# Mutations in a minibinder against proteasome assembly chaperone 4

The target was proteasome assembly chaperone 4.

Target sequence: MSTRTVSHTVSSPVSSPIELIATLPTDPQSRKIPITVILGFKTVEDEEPMSLASYHYAIPYRDTDQVVSTPLLDTNNDWIRDITRQVATIMCKKFHKPCYVGWSNALGQHTTPDQLFVVKNCIEFINDQLNK

Starting binder sequence: MSDEELEDFLDRLFSNPEFAEFFAKFRKEALKFLREIFKESKGGKFNSLREIARALNKFFEIFEDLFDEFEDLLEKERKKS

Computed backbone of the complex, before any changes:
């Protein structure tokens, strides 16, 4: 298989848990196969159907630290838009791979964490997975 | 990279019509793909994040040719620099 799918939960005492599903290249040296991450707050299972609220694409430009990105599915929710874009662009910059990032749920009654906390946890998890 | 170098790079990138055409084409095809996923699965609703992830994992395979086209456009822009 050219890719593998893993899951993770980002937990914080001050926010709702965030589920993370990632698909990674099995070859960590691949520059063509993207990193794909879907995020969302943990919901009551089987009682609320899920959808995709935001989806963002980022790619590295040349052999530089520059990233080119575009939303593929946009949202009018500032927090969701910003977290989706930040995870996509920062992962792309750090790992020098194409990145797709999505957020699946509305915020609802969930307590949102600091965005940098979420980005840092996502990046650390993906880094650990690519270095196995 | 300085702020001035970044601004110059972005100006060249956004003034290249082939780059703008690529993003417009890519977004159009991506939205078409997303519509097909929603049409085939419970009116665009899924039971889990894993189901959403599985559906979107095929995205790369479907758009592989567009990624190759984009790399060619980036190489052309690199040579202009």
């Amino acid at each position: 298989m050219s890719t593998r799918t893993v899951s993770h939960t980002v937990s914080s005492p001050v926010s709702s848990p965030i589920e993370l599903i990632a698909t990674l290249p099995t070859d960590p040296q691949s520059r063509k196969i993207p990193i794909t991450v879907i995020l969302g707050f943990k919901t009551v299972e089987d009682e609320e159907p899920m959808s995709l609220a935001s989806y963002h694409y980022a790619i590295p430009y040349r052999d530089t630290d520059q990233v080119v990105s575009t939303p593929l599915l946009d949202t009018n929710n500032d927090w969701i838009r910003d977290i989706t874009r930040q995870v996509a662009t920062i992962m792309c910059k750090k790992f020098h791979k194409p990145c797709y990032v999505g957020w699946s749920n509305a915020l609802g009654q969930h307590t949102t964490p600091d965005q940098l906390f979420v980005v840092k946890n996502c990046i650390e998890f993906i880094n650990d997975q690519l270095n196995k | 990279m300085s702020d001035e170098e970044l601004e110059d790079f972005l100006d060249r990138l956004f003034s290249n019509p082939e780059f703008a055409e690529f993003f417009a084409k890519f977004r159009k095809e991506a939205l078409k793909f997303l519509r097909e996923i929603f049409k085939e699965s419970k009116g665009g609703k899924f039971n889990s994040l894993r189901e959403i992830a599985r559906a979107l994992n095929k995205f790369f395979e479907i758009f592989e040719d567009l990624f190759d086209e984009f790399e060619d456009l980036l190489e052309k822009e690199r040579k202009k620099s």

All structures and outcomes here were predicted by computation, and none was measured in an experiment.

## Trial 1: L49Y+E77S

Binder residues L49 and E77, in helix 3, had unknown contacts because the starting design could not be placed reliably on the target. L49Y+E77S was predicted to weaken binding and was dropped. The variant's placement was also uncertain, leaving no structural explanation.

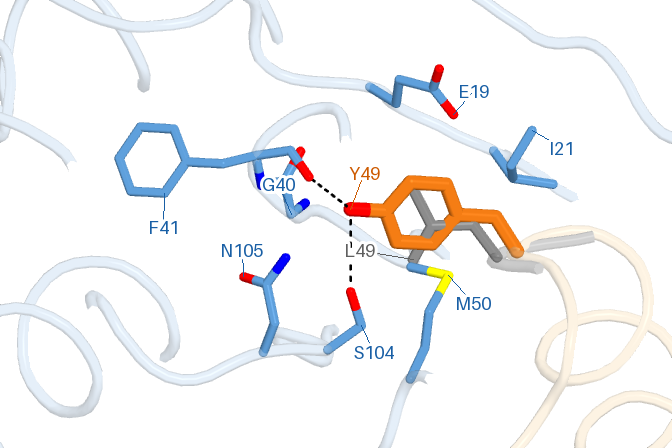
L49Y near target E19, I21 and M50, with the old side chain gray, the new one orange and target residues blue. The close-ups each come from a single predicted structure, whose polar contacts are dashed; the text counts only contacts that most of the models share.

## Trial 2: E64L+E77L

Leucines replaced two helix 3 glutamates whose contacts were likewise unknown. The variant's predicted affinity probably stayed level with that of the starting design, which was retained. No dependable binding arrangement emerged.

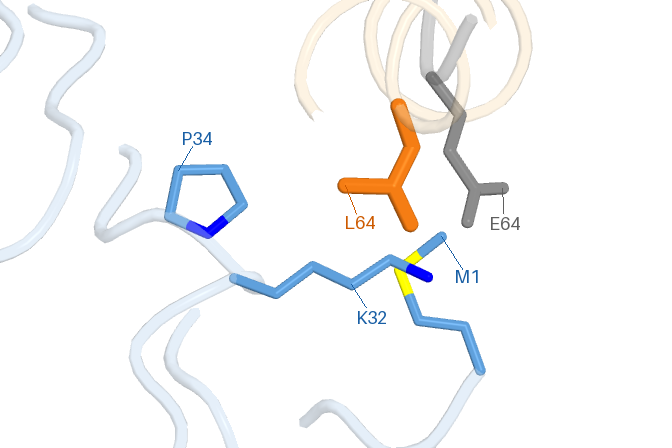
E64L with target M1, K32 and P34.

## Trial 3: F60A

F60A removed an aromatic ring with no assignable partners from helix 3. Relative to the starting design, it seemed to strongly favor complex formation in the model, and the variant became the best design so far. The binder now had a well-defined pose, with A60 against target Y100. Phenylalanine had probably been too bulky to let the helix settle onto that strand.

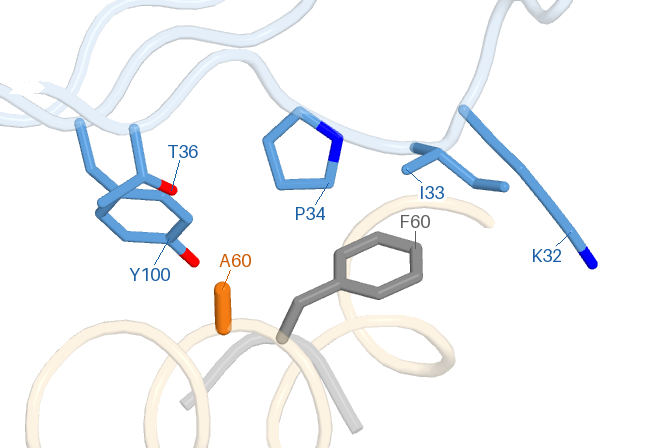
F60A with target P34, T36 and Y100.

## Trial 4: F14Q+K45N

Binder F14, in helix 1, had no consistent target contact, while loop residue K45 rested on target P49. The predicted effect on binding was positive, and both mutations were kept. Q14 still had no steady partner, and N45 stayed against P49. Elsewhere, binder D65 gained a salt bridge to target K32, and binder R78 exchanged a salt bridge to target D63 for a hydrogen bond to target Y61. The benefit may have been indirect, and neither mutation could be credited alone.

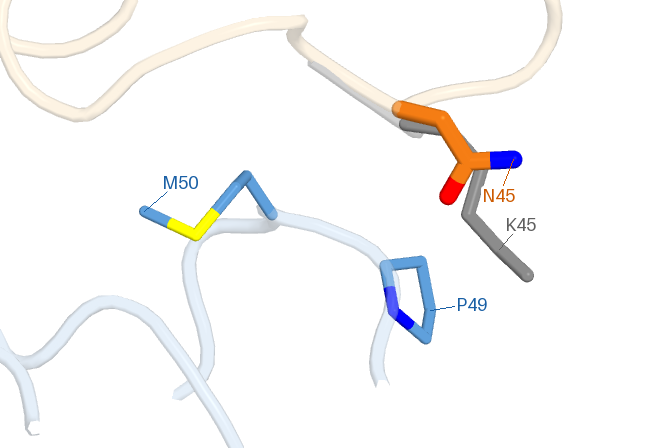
K45N with target P49 and M50.

## Trial 5: L49K+I52Q

In helix 3, L49 lay against target E19, I21, I38 and M50, and binder I52 against target I38, M50 and S51. The change badly hurt predicted binding and was discarded. K49 formed a salt bridge with target E19 and a hydrogen bond to the backbone of target F41, while Q52 moved to target L52 and S104. Both left target I38, suggesting that the polar bonds could not repay the lost hydrophobic packing.

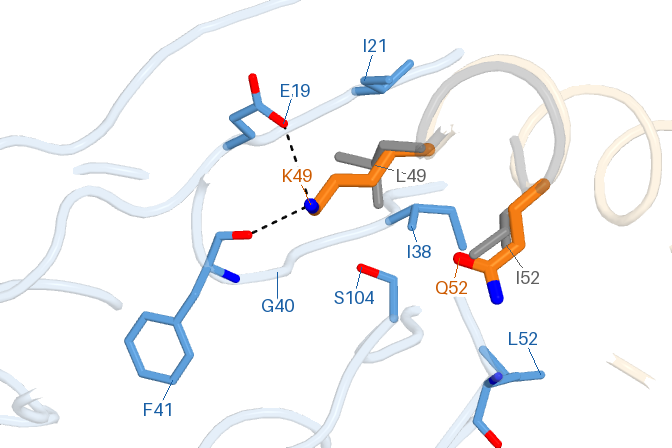
L49K+I52Q with target E19, I38, F41 and S104.

## Trial 6: E64L

Binder E64, in helix 3, leaned on target K32. Compared with the best design so far, the computed binding outcome for E64L was a wash, and it was not kept. Leucine touched target K32 and I33, while target Y61 gained binder L10 and L13 as partners but lost R78. The negative charge at position 64 appeared dispensable.

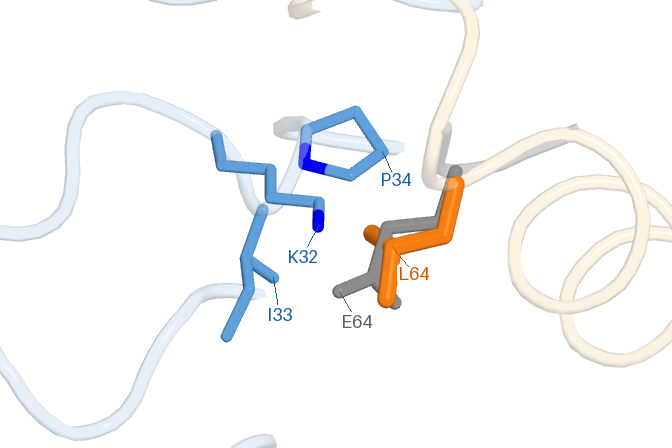
E64L with target K32, I33 and P34.

## Trial 7: I52Q

This trial changed only binder I52, which nestled against target I38, M50 and S51. I52Q was predicted to weaken binding greatly and was rejected. Glutamine gave up that packing for a hydrogen bond to target S104, and binder F23 and F26 lost contact with target T70. This mutation was enough by itself for a large loss, probably because a polar amide suited the nonpolar patch poorly.

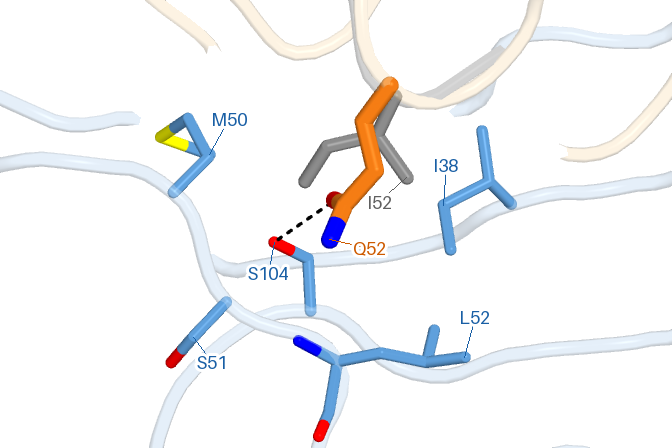
I52Q with target I38, M50, S51 and S104.

## Trial 8: L6K+E7R

In helix 1, L6 touched target Q66, and E7 had no lasting target contact. The variant's predicted affinity probably rose above that of the best design so far, and both mutations were carried forward. K6 only grazed target D63 and R7 found no steady partner, but binder L10, L13 and F70 gathered on target Y61 as binder F9 left it. Added positive charge may have suited the acidic target loop around D63, though the two mutations were not separated.

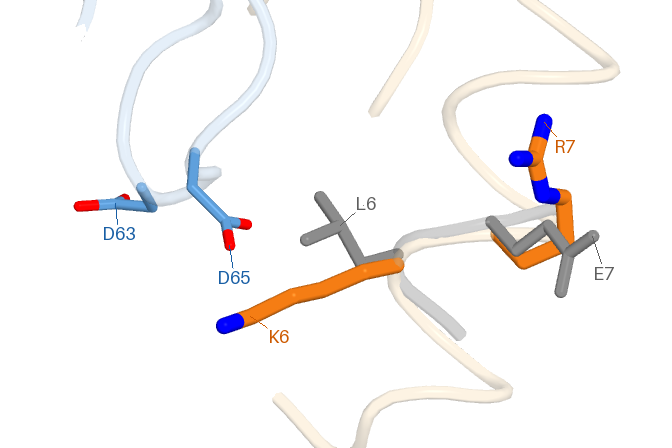
L6K+E7R near target D63 and D65, with the old binder superimposed on the new pose.

## Trial 9: I52Q+F59V

Binder I52 covered target I38, M50 and S51, while F59, further along helix 3, met target Y55, L72 and Y100. The modelled effect on binding was strongly negative, and the pair was dropped. Q52 kept contact with target I38 and hydrogen-bonded to target S104, but V59 scarcely reached target Y55. The pose shifted, and binder L10 and L13 left target Y61. Valine probably underfilled the ring's space, although I52Q alone could have explained the loss.

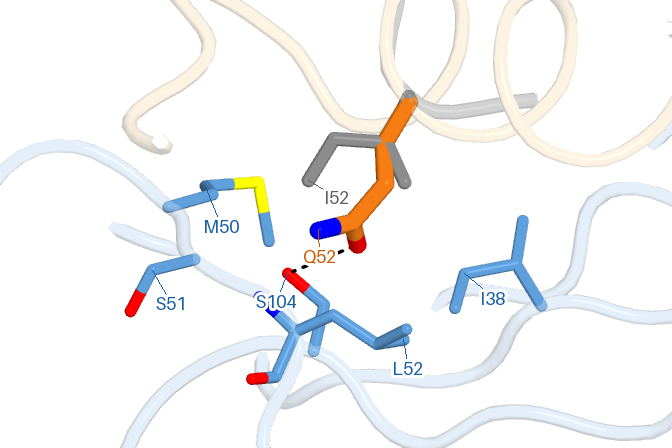
I52Q with target I38, L52 and S104.

## Trial 10: L49K+I52Q

This pair was retried with K6 and R7 in place. Binder L49 contacted target E19, I21, I38, L39 and M50, with I52 sharing I38 and M50. The change again hurt predicted binding severely and was not kept. K49 bonded to target E19 and the F41 backbone as before, while Q52 only brushed the surface. Lost nonpolar packing around target I38 remained the likely cause.

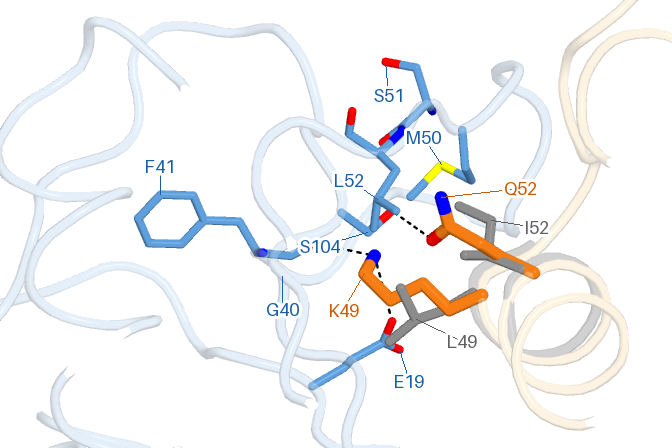
L49K+I52Q with target E19, F41, M50 and S104.

## Trial 11: F59Y+D65Y

In helix 3, F59 sat among target Y55, L72 and Y100, and D65 hardly reached target K32. The predicted binding outcome was a large loss, so the best design so far stood. Y59 retained only target Y100, Y65 had no stable contact, and binder L34 left target L72. The added hydroxyl at position 59 may have fitted poorly in a snug hydrophobic site, but D65Y could also have contributed.

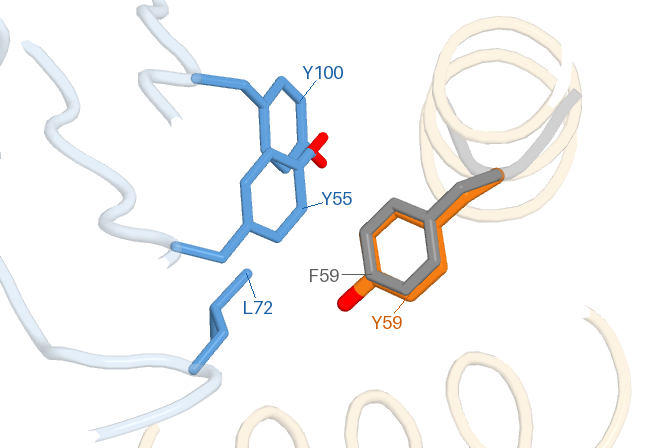
F59Y with target Y55, L72 and Y100.

## Trial 12: F67W+F70Y

Late in helix 3, F67 lay against target R31, K32 and P98, and binder F70 against target I59, Y61 and V68. The pair was predicted to weaken binding sharply and was discarded. W67 touched target I59 instead, Y70 lacked a steady partner, and even the distant binder I52 lost target I38. The enlarged side chains may have disturbed the seating of the whole helix.

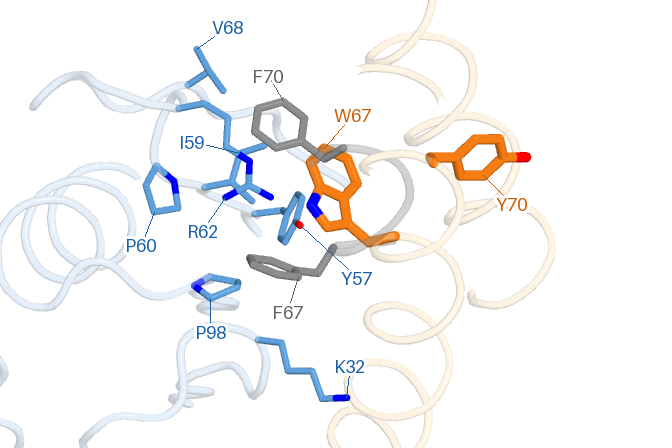
F67W+F70Y with target K32, I59, V68 and P98.

## Trial 13: L49M+E64L

Binder L49 rested on target E19, I21, I38, L39 and M50, while E64 skimmed target K32. Relative to the best design so far, the pair seemed to leave modelled complex formation about unchanged, and it was not adopted. M49 kept all of leucine's partners and added target G40, while L64 reached target M1, K32 and I33. Methionine apparently preserved the hydrophobic fit, but the extra contacts brought no clear advantage.

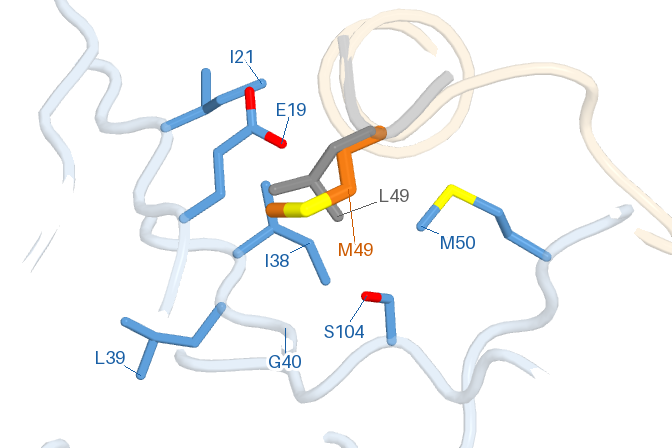
L49M with target I21, I38, G40 and M50.

## Trial 14: L49K+F59I

Binder L49 occupied the patch around target I21, I38 and M50, and F59 bridged target Y55, L72 and Y100. The computed effect on binding was strongly negative, and neither mutation was kept. K49 again paired with target E19 but left I21, and binder I59 made no consistent target contact. Placing a charge in a nonpolar patch and losing the ring's reach were both plausible costs.

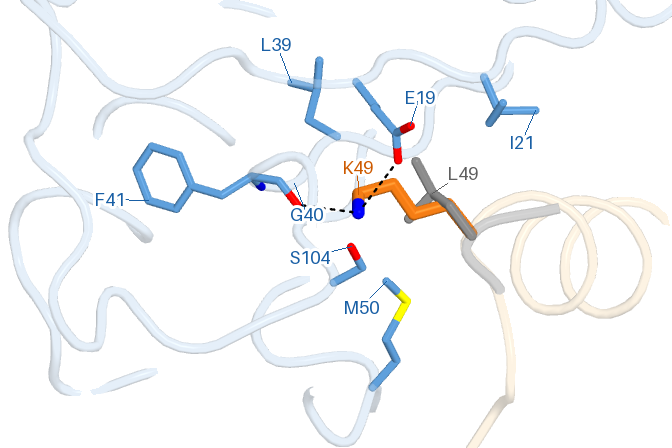
L49K with target E19, I21, F41 and M50.

## Trial 15: R50F+E64H

In helix 3, R50 lay on target I21, and E64 made only glancing contact with target K32. The change greatly hurt predicted binding and was rejected. F50 still touched I21, and H64 had no steady partner, so the contacts did not explain the size of the loss. The earlier tolerance of E64L pointed tentatively to R50F, but histidine need not behave like leucine.

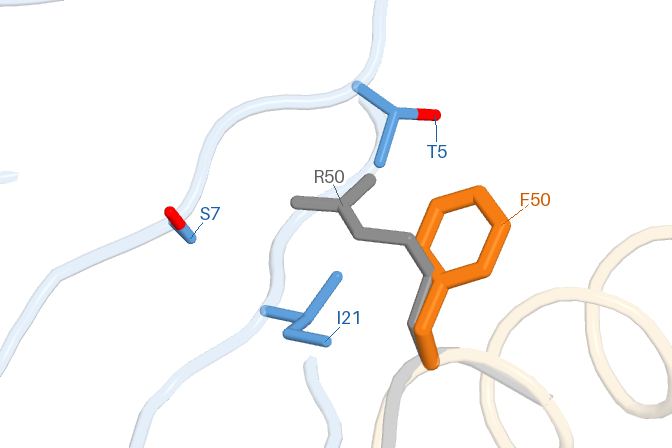
R50F with target T5, S7 and I21.

## Trial 16: F67W+F70L

Binder F67 contacted target R31, K32 and P98, and F70 contacted target I59, Y61 and V68. Against the best design so far, the predicted binding outcome was a heavy loss, and the pair was dropped. W67 traded target R31 for I59 and P60, L70 kept only target I59, and binder E71 lost its salt bridge to target R31. Tryptophan may have crowded one site while leucine underfilled the other.

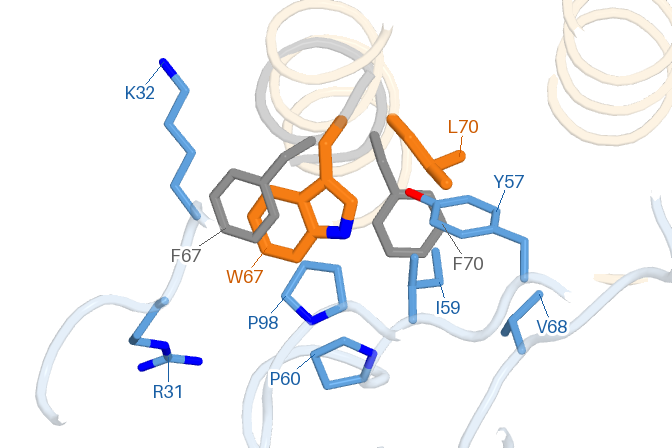
F67W+F70L with target R31, I59, P60 and V68.

## Trial 17: I52Q+F67Y

Binder I52 sat against target I38, M50 and S51, and F67 against target R31, K32 and P98. The pair was predicted to weaken binding greatly and was not kept. Q52 hydrogen-bonded to target S104 but left M50 and S51. Y67 exchanged target R31 for I59, and binder E71 again lost its salt bridge to R31. Since I52Q had been so damaging alone, the cost of F67Y remained uncertain.

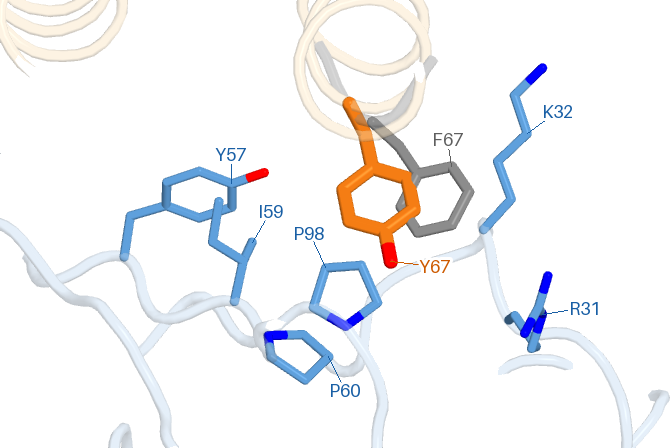
F67Y with target R31, K32, I59 and P98.

## L6K+E7R+F14Q+K45N+F60A

The best design overall combined the mutations from trials 3, 4 and 8. It had a confidently modelled interface and was predicted to bind far better than the starting design.

Final binder sequence: MSDEEKRDFLDRLQSNPEFAEFFAKFRKEALKFLREIFKESKGGNFNSLREIARALNKFAEIFEDLFDEFEDLLEKERKKS

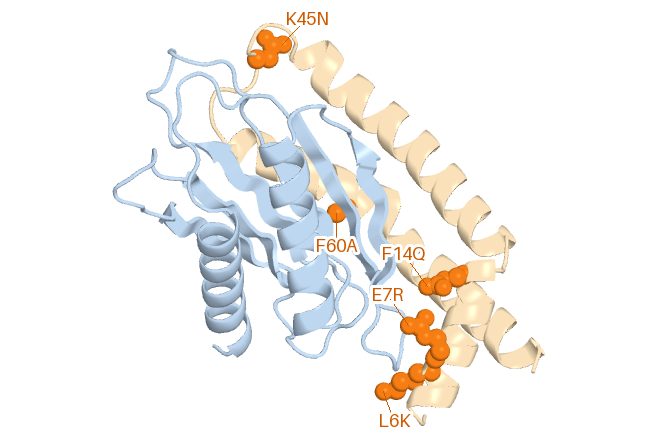
The final complex, with the target pale blue, the binder pale orange and the side chains that differ from the start as orange spheres.

The predictions favored a largely hydrophobic face on binder helix 3. This meant leucine or methionine at 49 and isoleucine at 52 over target I38 and M50, with a small alanine at 60 against target Y100. Phenylalanine fared best at 59, facing target Y55, L72 and Y100; at 67, facing target R31, K32 and P98; and at 70, facing target I59, Y61 and V68. Of these positions, only 52 and 60 were mutated alone.

Binder F23, F26 and L34 in helix 2 extended the packing across target V68 and L72, and binder L10 and L13 covered target Y61. Around this core, the favored design paired binder D68 with target K32 and binder E71 with target R31 and R62, and carried basic residues at 6 and 7.

The predictions argued against a bulky ring at binder position 60 and glutamine at 52, and less directly against lysine at 49, phenylalanine at 50 and replacing F59, F67 or F70. New polar bonds at 49 and 52 did not appear to compensate for lost hydrophobic packing.